Side-chain changes in a nanobody against acetate CoA-transferase subunit alpha

The target is the alpha subunit of a bacterial acetate CoA-transferase. The site combines a helix face, a strand with accessible backbone groups, a further short helical segment and neighbouring loops.

Target sequence: MKTKLMTLQDATGFFRDGMTIMVGGFMGIGTPSRLVEALLESGVRDLTLIANDTAFVDTGIGPLIVNGRVRKVIASHIGTNPETGRRMISGEMDVVLVPQGTLIEQIRCGGAGLGGFLTPTGVGTVVEEGKQTLTLDGKTWLLERPLRADLALIRAHRCGGTLHTWQPDLSP

Starting nanobody: QLQLVESGGGLVQAGGSMRLSCAASGSNEGYLMGWHRQAPGKQRELVAAILLGLVVYDDSVKGRFTISRDNTKNTVYLQMNSLKVEDTAVYYCARYRNSRRGLKYWGQGTQVTVSS

Modelled complex:
């Protein structure tokens, strides 16, 4: 599998309702703001977003949530954006909480074509809900499944200049 | 199976205070937890909800009610101050399911009656 770099304009040609998009960044830092703006301008809806967090109402992917473009969020932290919580409560948006290390490993497994992995992380918590467990040598493990996306949006930076690019996930 | 048991309801005079508790039979850590209420002849409505540090209140209770939780006891609290007759209702505890479109596990409810 090869990762293909493309311009922002090229990526907008892939935007479709119902897409699953991985968005980079932490609390909006390192999130490609121009790309988020392009998603808003395109009018796409029913997005599934995979991100570390839902940032704030006005940063990172927060505006996509505030403007009602997101059907589902898979994230490790939602506490800084009250609109995420409000939409979860109303049922307007599905929210799947995943521990940060588990989320990274789910993405890696998807990229590698693996079927999943076993971890003790999340056993006995909300993370376990709806998942299989296995007992090995007297210890309980949680079976986690891979995550895949139609596009992966990350910010790139070159020495001596700033270049905004992103990389689609070429593992369908 | 998950069970949610509310307690602390009863009769109180207007202007008074009351604290509701919701004990879960299993860990509620990391779950979105909420209090809802249903007045006679009305639909069940959200009162307050809590997830980690995020708290949401209905406008009618802001400044008067406080939701909190104690994860070591798997218990969620609703402190109700400056109670009004309009707060009279059956109060229900809810635990929201992960990724299930607002689906909830409900308690049996506790009656709160505010007399004038």
């Amino acid at each position: 599998m090869k990762t293909k770099l493309m311009t922002l304009q090229d990526a907008t040609g892939f935007f479709r309702d119902g897409m699953t998009i991985m968005v980079g960044g932490f609390m909006g830092i390192g999130t490609p703001s121009r790309l988020v703006e392009a998603l808003l301008e395109s009018g796409v809806r029913d997005l599934t977003l995979i991100a570390n967090d839902t940032a704030f109402v006005d940063t990172g992917i927060g505006p996509l949530i505030v403007n009602g473009r997101v059907r589902k969020v898979i994230a490790s932290h939602i506490g800084t954006n009250p609109e995420t919580g409000r939409r979860m409560i109303s049922g307007e948006m599905d929210v799947v909480l995943v521990p940060q290390g588990t989320l990274i490993e789910q993405i890696r497994c998807g990229g590698a074509g693996l079927g999943g992995f076993l971890t003790p992380t999340g056993v006995g918590t909300v993370v376990e809900e709806g998942k299989q467990t296995l007992t090995l040598d007297g210890k309980t493990w949680l079976l986690e499944r891979p995550l895949r996306a139609d596009l992966a949006l990350i910010r790139a930076h070159r020495c001596g200049g700033t270049l905004h690019t992103w990389q689609p996930d070429l593992s369908p | 199976q998950l069970q949610l048991v509310e307690s602390g309801g009863g009769l109180v005079q207007a202007g008074g205070s009351m604290r509701l508790s919701c004990a879960a039979s299993g860990s509620n850590e990391g779950y979105l937890m909420g209090w809802h209420r249903q007045a006679p002849g009305k639909q069940r409505e959200l009162v307050a909800a809590i997830l980690l540090g995020l708290v949401v209140y209905d406008d009618s209770v802001k400044g008067r009610f406080t939701i909190s939780r104690d994860n070591t006891k798997n218990t969620v609290y609703l402190q109700m101050n400056s109670l009004k007759v309009e707060d009279t209702a059956v109060y229900y505890c809810a635990r929201y399911r992960n990724s299930r479109r607002g689906l909830k596990y409900w308690g049996q409810g506790t009656q709160v009656t505010v007399s004038s």

Every structure and binding outcome described here is computed rather than measured. Residues are numbered sequentially along each chain, not by an antibody scheme.

In the starting model, binder residues Leu32, Leu46, Ala49, Val56 and Tyr96 gather around Ile89 on the target helix, while CDR3 meets the target strand from Asp94 to Leu97. Each step modifies the baseline, the best design so far, and is compared with it.

Step 1. The model says Leu32Ala/Tyr96Asn greatly weakens the interface. In the baseline, CDR1 Leu32 lies against target Met88 and Ile89, and CDR3 Tyr96 also meets Ile89. The variant cannot be placed reliably, plausibly because both replacements remove nonpolar surface from this patch, and it is dropped.

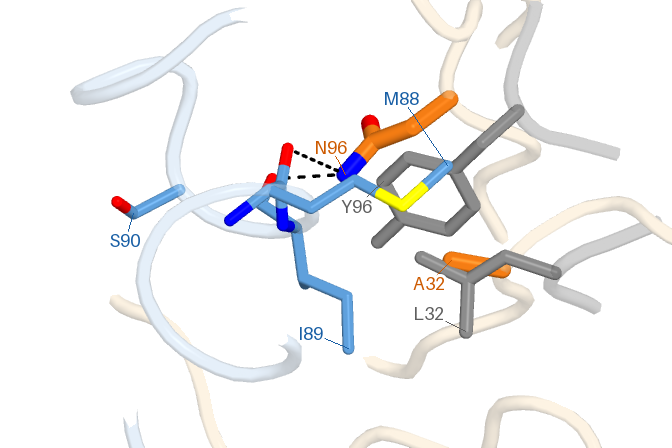
Leu32Ala/Tyr96Asn near target Met88 and Ile89, with old side chains gray, new ones orange and target residues blue. The close-ups each come from a single predicted structure, whose polar contacts are dashed; some don't hold up in repeat predictions, and the text doesn't count them.

Step 2. Introduced into the baseline, Leu52Gln/Arg100Lys produces a predicted gain in binding. CDR2 Leu52 has no consistent partner, whereas the glutamine amide hydrogen-bonds to the backbone of target Ser76 and Ile78. CDR3 position 100 only grazes target Asp94 with either side chain, so Gln52 is the likelier contributor, although it is not tested alone. Both changes are kept.

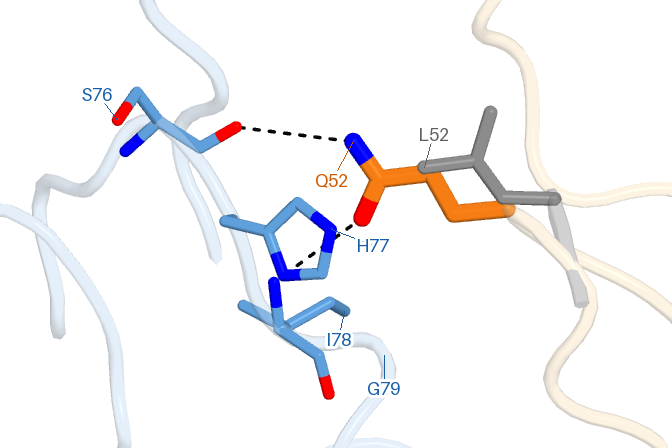
Leu52Gln beside target Ser76, His77 and Ile78.

Step 3. Variant Gln52Trp/Gly102Tyr shows a large loss in predicted affinity. Tryptophan removes the amide that bonds to the target loop, and tyrosine adds a ring where CDR3 Gly102 brushes target Gly91. Lost bonds or crowding could be responsible, but no dependable complex emerges to distinguish them. The baseline stands.

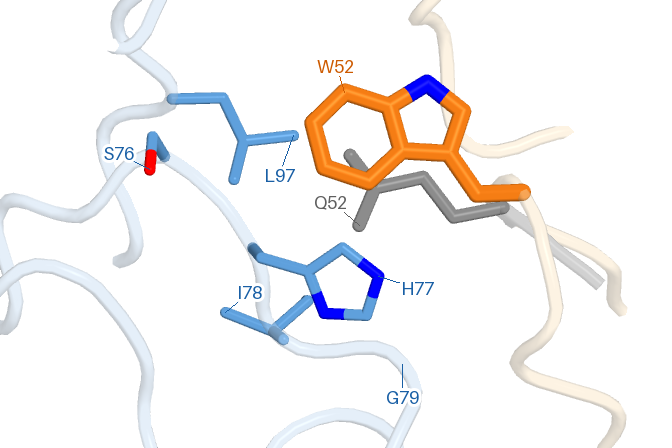
Gln52Trp with target Ser76, Ile78 and Leu97.

Step 4. Gln52Thr/Asn98Ile is expected to leave the binder holding the target far less tightly. In the baseline, CDR3 Asn98 hydrogen-bonds to the backbone of target Leu97, touches Val126 and bonds through its own backbone to Glu129. Isoleucine has no polar side-chain group, and threonine may be too short to replace Gln52. The variant's placement is uncertain, and neither change is kept.

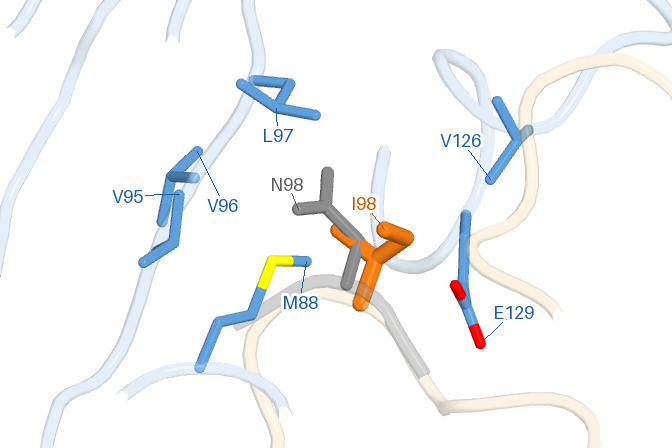
Asn98Ile among target Leu97, Val126 and Glu129.

Step 5. The binder with Asn98Gln/Arg101Ala is predicted to be comparable to the baseline. Gln98 retains the asparagine's contacts, adding packing with target Val96 and a bond to the Val126 backbone. Ala101 gives up the arginine's salt bridge to target Asp94. Binder Arg97 also loses its salt bridge to target Glu129, and binder Ser99 its hold on the strand. Gains and losses may cancel, and the baseline is retained.

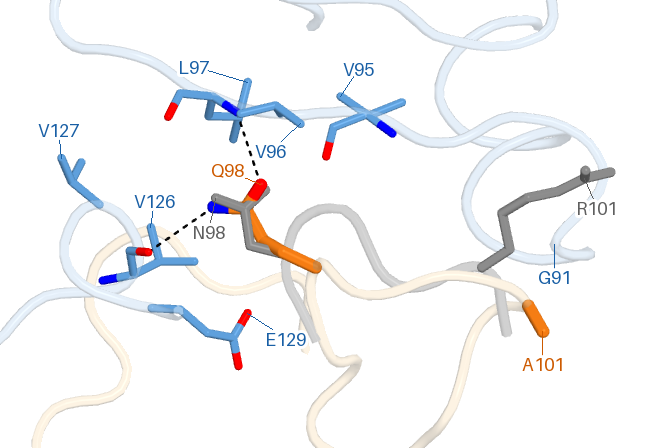
Asn98Gln/Arg101Ala with target Gly91, Val96, Leu97 and Val126.

Step 6. Computed for Leu54Tyr/Tyr96Phe, binding is much weaker. CDR2 Leu54 rests on target Gly79 and Pro82, where a tyrosine ring may not fit. Phenylalanine at binder position 96 preserves the ring that meets target Ile89 but lacks the hydroxyl. Without a trustworthy bound structure the cause is unresolved, and the pair is discarded.

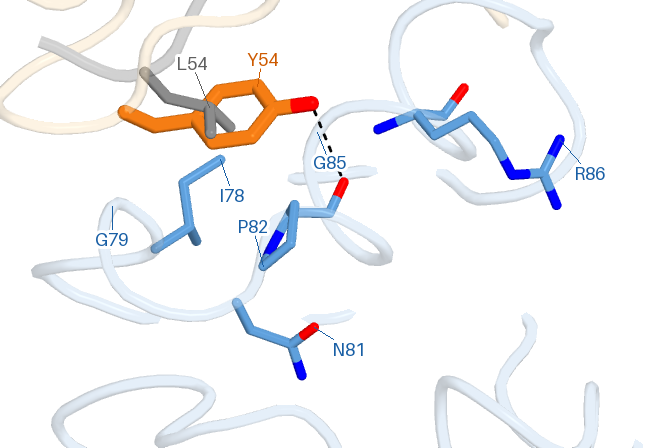
Leu54Tyr beside target Gly79 and Pro82.

Step 7. According to the model, Tyr96Leu/Arg101Gln sharply weakens the interface. The changes remove both the aromatic ring beside target Ile89 and the charge that pairs with target Asp94. Either loss could matter. The variant finds no convincing position and is set aside.

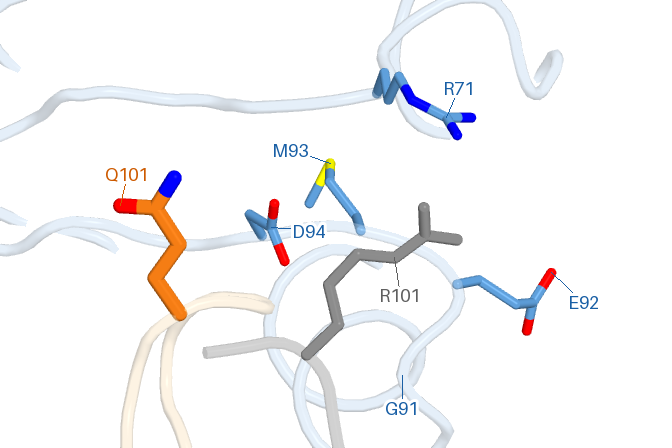
Arg101Gln, laid onto the earlier design's pose, near target Arg71 and Asp94.

Step 8. Introduced into the baseline, Asn98Tyr/Arg101His produces a loss in predicted binding. Rings replace the CDR3 side chains that bond to target Leu97 and Asp94, and they may fit poorly along the strand. The modelled complex is too uncertain to confirm this, and the baseline is unchanged.

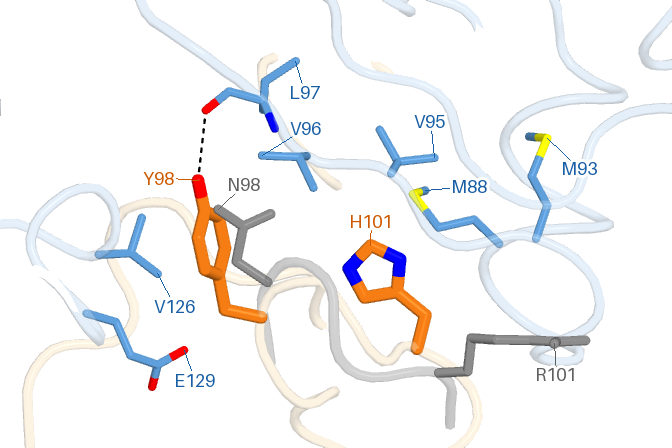
Asn98Tyr/Arg101His with target Met93, Val95, Leu97 and Val126.

Step 9. Variant Tyr96Lys, modelled against the target, shows a large loss in affinity. This single change leaves no well-defined binding arrangement and is rejected. A flexible, charged side chain probably substitutes poorly for a ring against nonpolar target Ile89. Sensitivity at this position could also contribute to steps 1, 6 and 7.

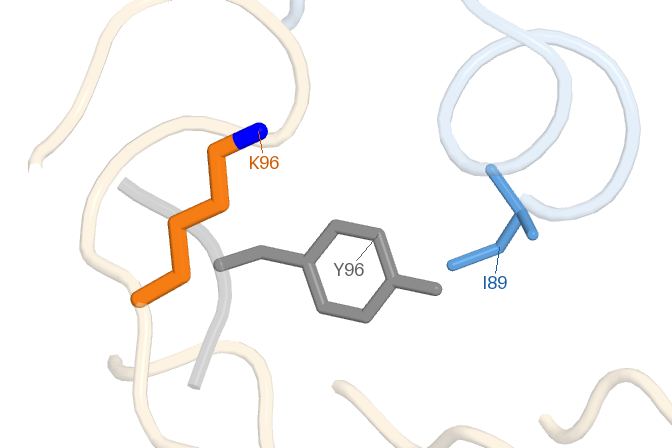
Tyr96Lys beside target Ile89.

Step 10. By prediction, Gly26's loop neighbour is changed together with CDR3 in Gly30Lys/Arg101Tyr, which leaves the binder attached less tightly. CDR1 position 30 stays at the margin of the interface. Tyr101 lies against target Arg71 and Asp94 but cannot form a salt bridge, and binder Asn98 loses contact with target Val126 and Glu129. New bonds from binder Ser99 and Lys100 to Asp94 apparently do not compensate, and the pair is dropped.

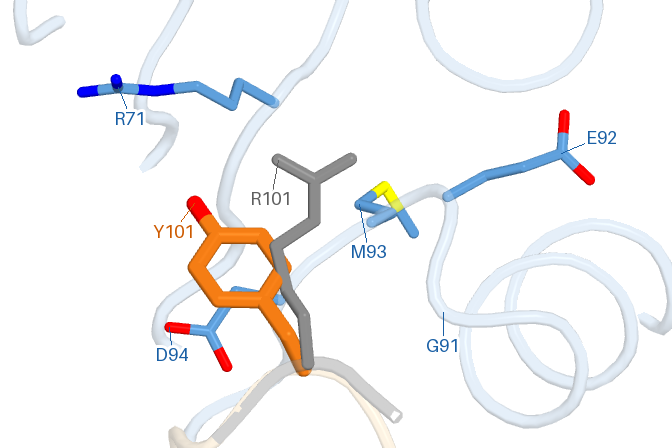
Arg101Tyr near target Arg71 and Asp94.

Step 11. The binder with Arg101Ser is a stronger predicted hit than the baseline. Arginine pairs with target Asp94 but also brings its positive charge close to target Arg71. Serine keeps the backbone bond to Asp94, touches target Met88 and hydrogen-bonds to the backbone of Met93 and Val95. These contacts and the relief of repulsion appear to outweigh the salt bridge. Ser101 joins the baseline.

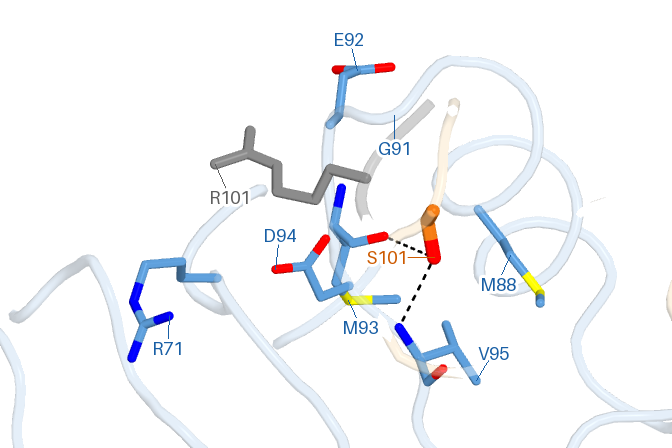
Arg101Ser with target Arg71, Met93, Asp94 and Val95.

Step 12. For Ser101Gly/Gly102Ser, the computation gives weaker binding. Gly101 loses the serine's hydrogen bonds to the target, and Ser102 loses the backbone bond that Gly102 makes with target Met88. Binder Asn98 gains contact with target Val96, but the pair is not kept. Small size alone may be insufficient at position 101, although the effect is not separated from that of Ser102.

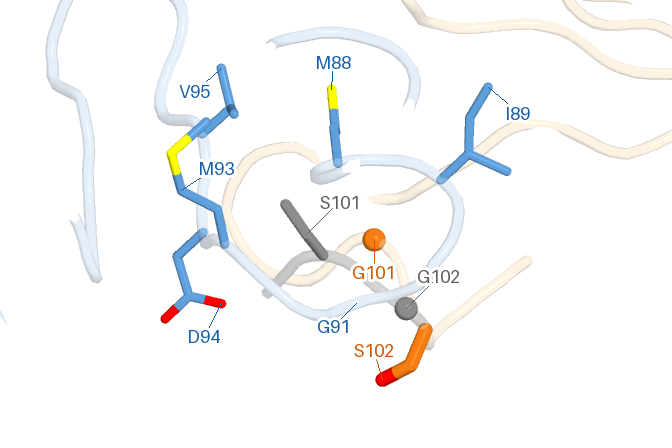
Ser101Gly/Gly102Ser near target Met88, Gly91 and Asp94.

Step 13. The model says Leu51Val/Val56Phe greatly strengthens the interface. In CDR2, Val56 reaches only target Ile89, whereas Phe56 spreads across Pro82, Gly85, Arg86 and Ile89. Because Gly85 has no side chain, it probably leaves room for a ring on the helix. Val51 keeps target Ile78 but releases Leu97, and binder Tyr31 now bonds to the Leu97 backbone and touches Leu97 and Val127. Binder Leu46 and Ser101 lose their helix contacts. Both changes are carried forward and share the credit.

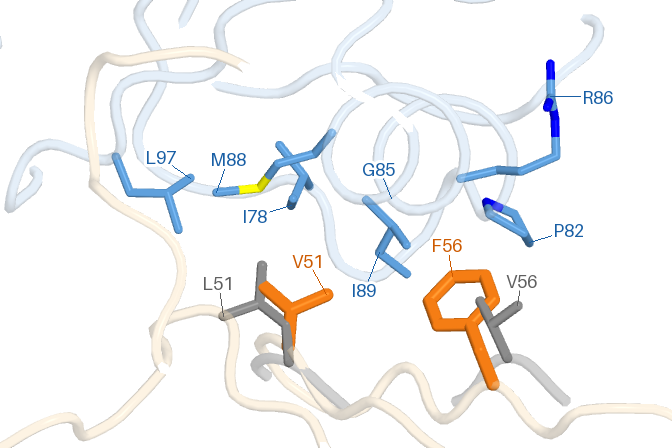
Leu51Val/Val56Phe with target Ile78, Pro82, Gly85, Ile89 and Leu97.

Step 14. Introduced into the baseline, Gly26Met/Phe56His produces a computed loss in binding. CDR1 Met26 gains packing with target Thr125 and Val126, but His56 retains only Ile89, and binder Ser101 loses a bond to target Asp94. The smaller, more polar ring seems to cover the helix less well. Neither change is adopted.

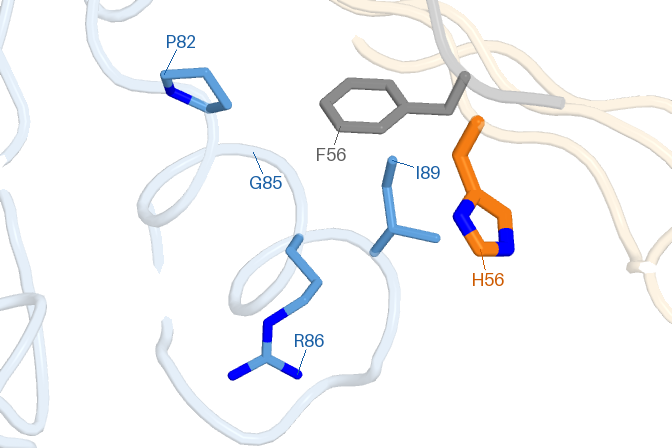
Phe56His against target Pro82, Gly85, Arg86 and Ile89.

Step 15. Variant Val51Leu/Phe56Ile shows a loss in modelled affinity. Ile56 touches target Gly85 and Arg86 but misses Pro82 and Ile89. Leu51 regains target Leu97 while binder Tyr31 loses Leu97 and Val127, suggesting that the two side chains compete for space. New CDR1 contacts with target Gly124 to Val126 do not appear to offset this, and the baseline stays.

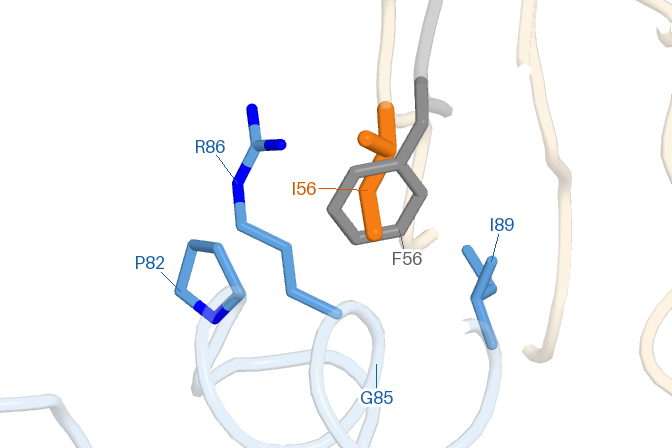
Phe56Ile against target Pro82, Gly85, Arg86 and Ile89.

Step 16. Ser27Val is expected to leave the binder holding the target about as tightly. This CDR1 position moves its contact from target Thr125 to Val126, and binder Leu2 and Gly26 gain contacts nearby. Meanwhile, binder Ser101 loses some contact with target Gly91 and Asp94, as does binder Tyr105 with target Glu129. The exchange appears even, and Ser27 remains.

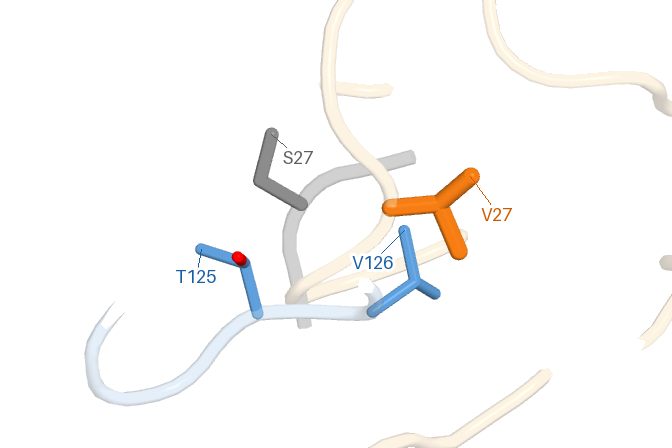
Ser27Val beside target Thr125 and Val126.

The best design is that of step 13, carrying Leu51Val/Leu52Gln/Val56Phe/Arg100Lys/Arg101Ser. It is predicted to bind far better than the starting nanobody, with a confidently modelled interface.

Final nanobody: QLQLVESGGGLVQAGGSMRLSCAASGSNEGYLMGWHRQAPGKQRELVAAIVQGLVFYDDSVKGRFTISRDNTKNTVYLQMNSLKVEDTAVYYCARYRNSKSGLKYWGQGTQVTVSS

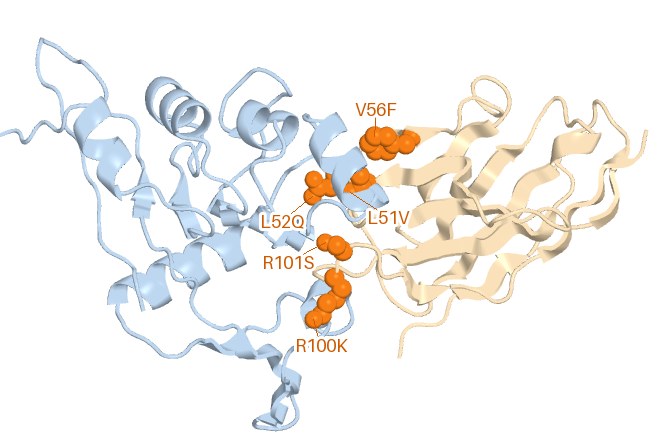
The final complex, with the target pale blue, the binder pale orange and side chains that differ from the start as orange spheres.

The predictions favor a binder that covers the target helix with nonpolar side chains: Leu32, Ala49 and Tyr96 around target Ile89, Leu54 at target Pro82, and Phe56 across the helix face. Phe56 does best alongside the compact Val51, which appears to leave target Leu97 available to binder Tyr31. Exposed target backbone suits neutral hydrogen-bonding groups, namely the amides of binder Gln52 and Asn98 and the small hydroxyl side chain of Ser101. Binder Arg95 and Tyr105 supply polar partners for target Glu129.

The predictions argue against replacing binder Tyr96, most directly with lysine, and against a long positive side chain at position 101 near target Arg71. With less certainty, because the evidence comes from paired changes, they also disfavor shrinking binder Leu32, removing the Gln52 amide, stripping Ser101 to glycine, placing large rings at 54, 98 or 102, and exchanging Phe56 for histidine or isoleucine.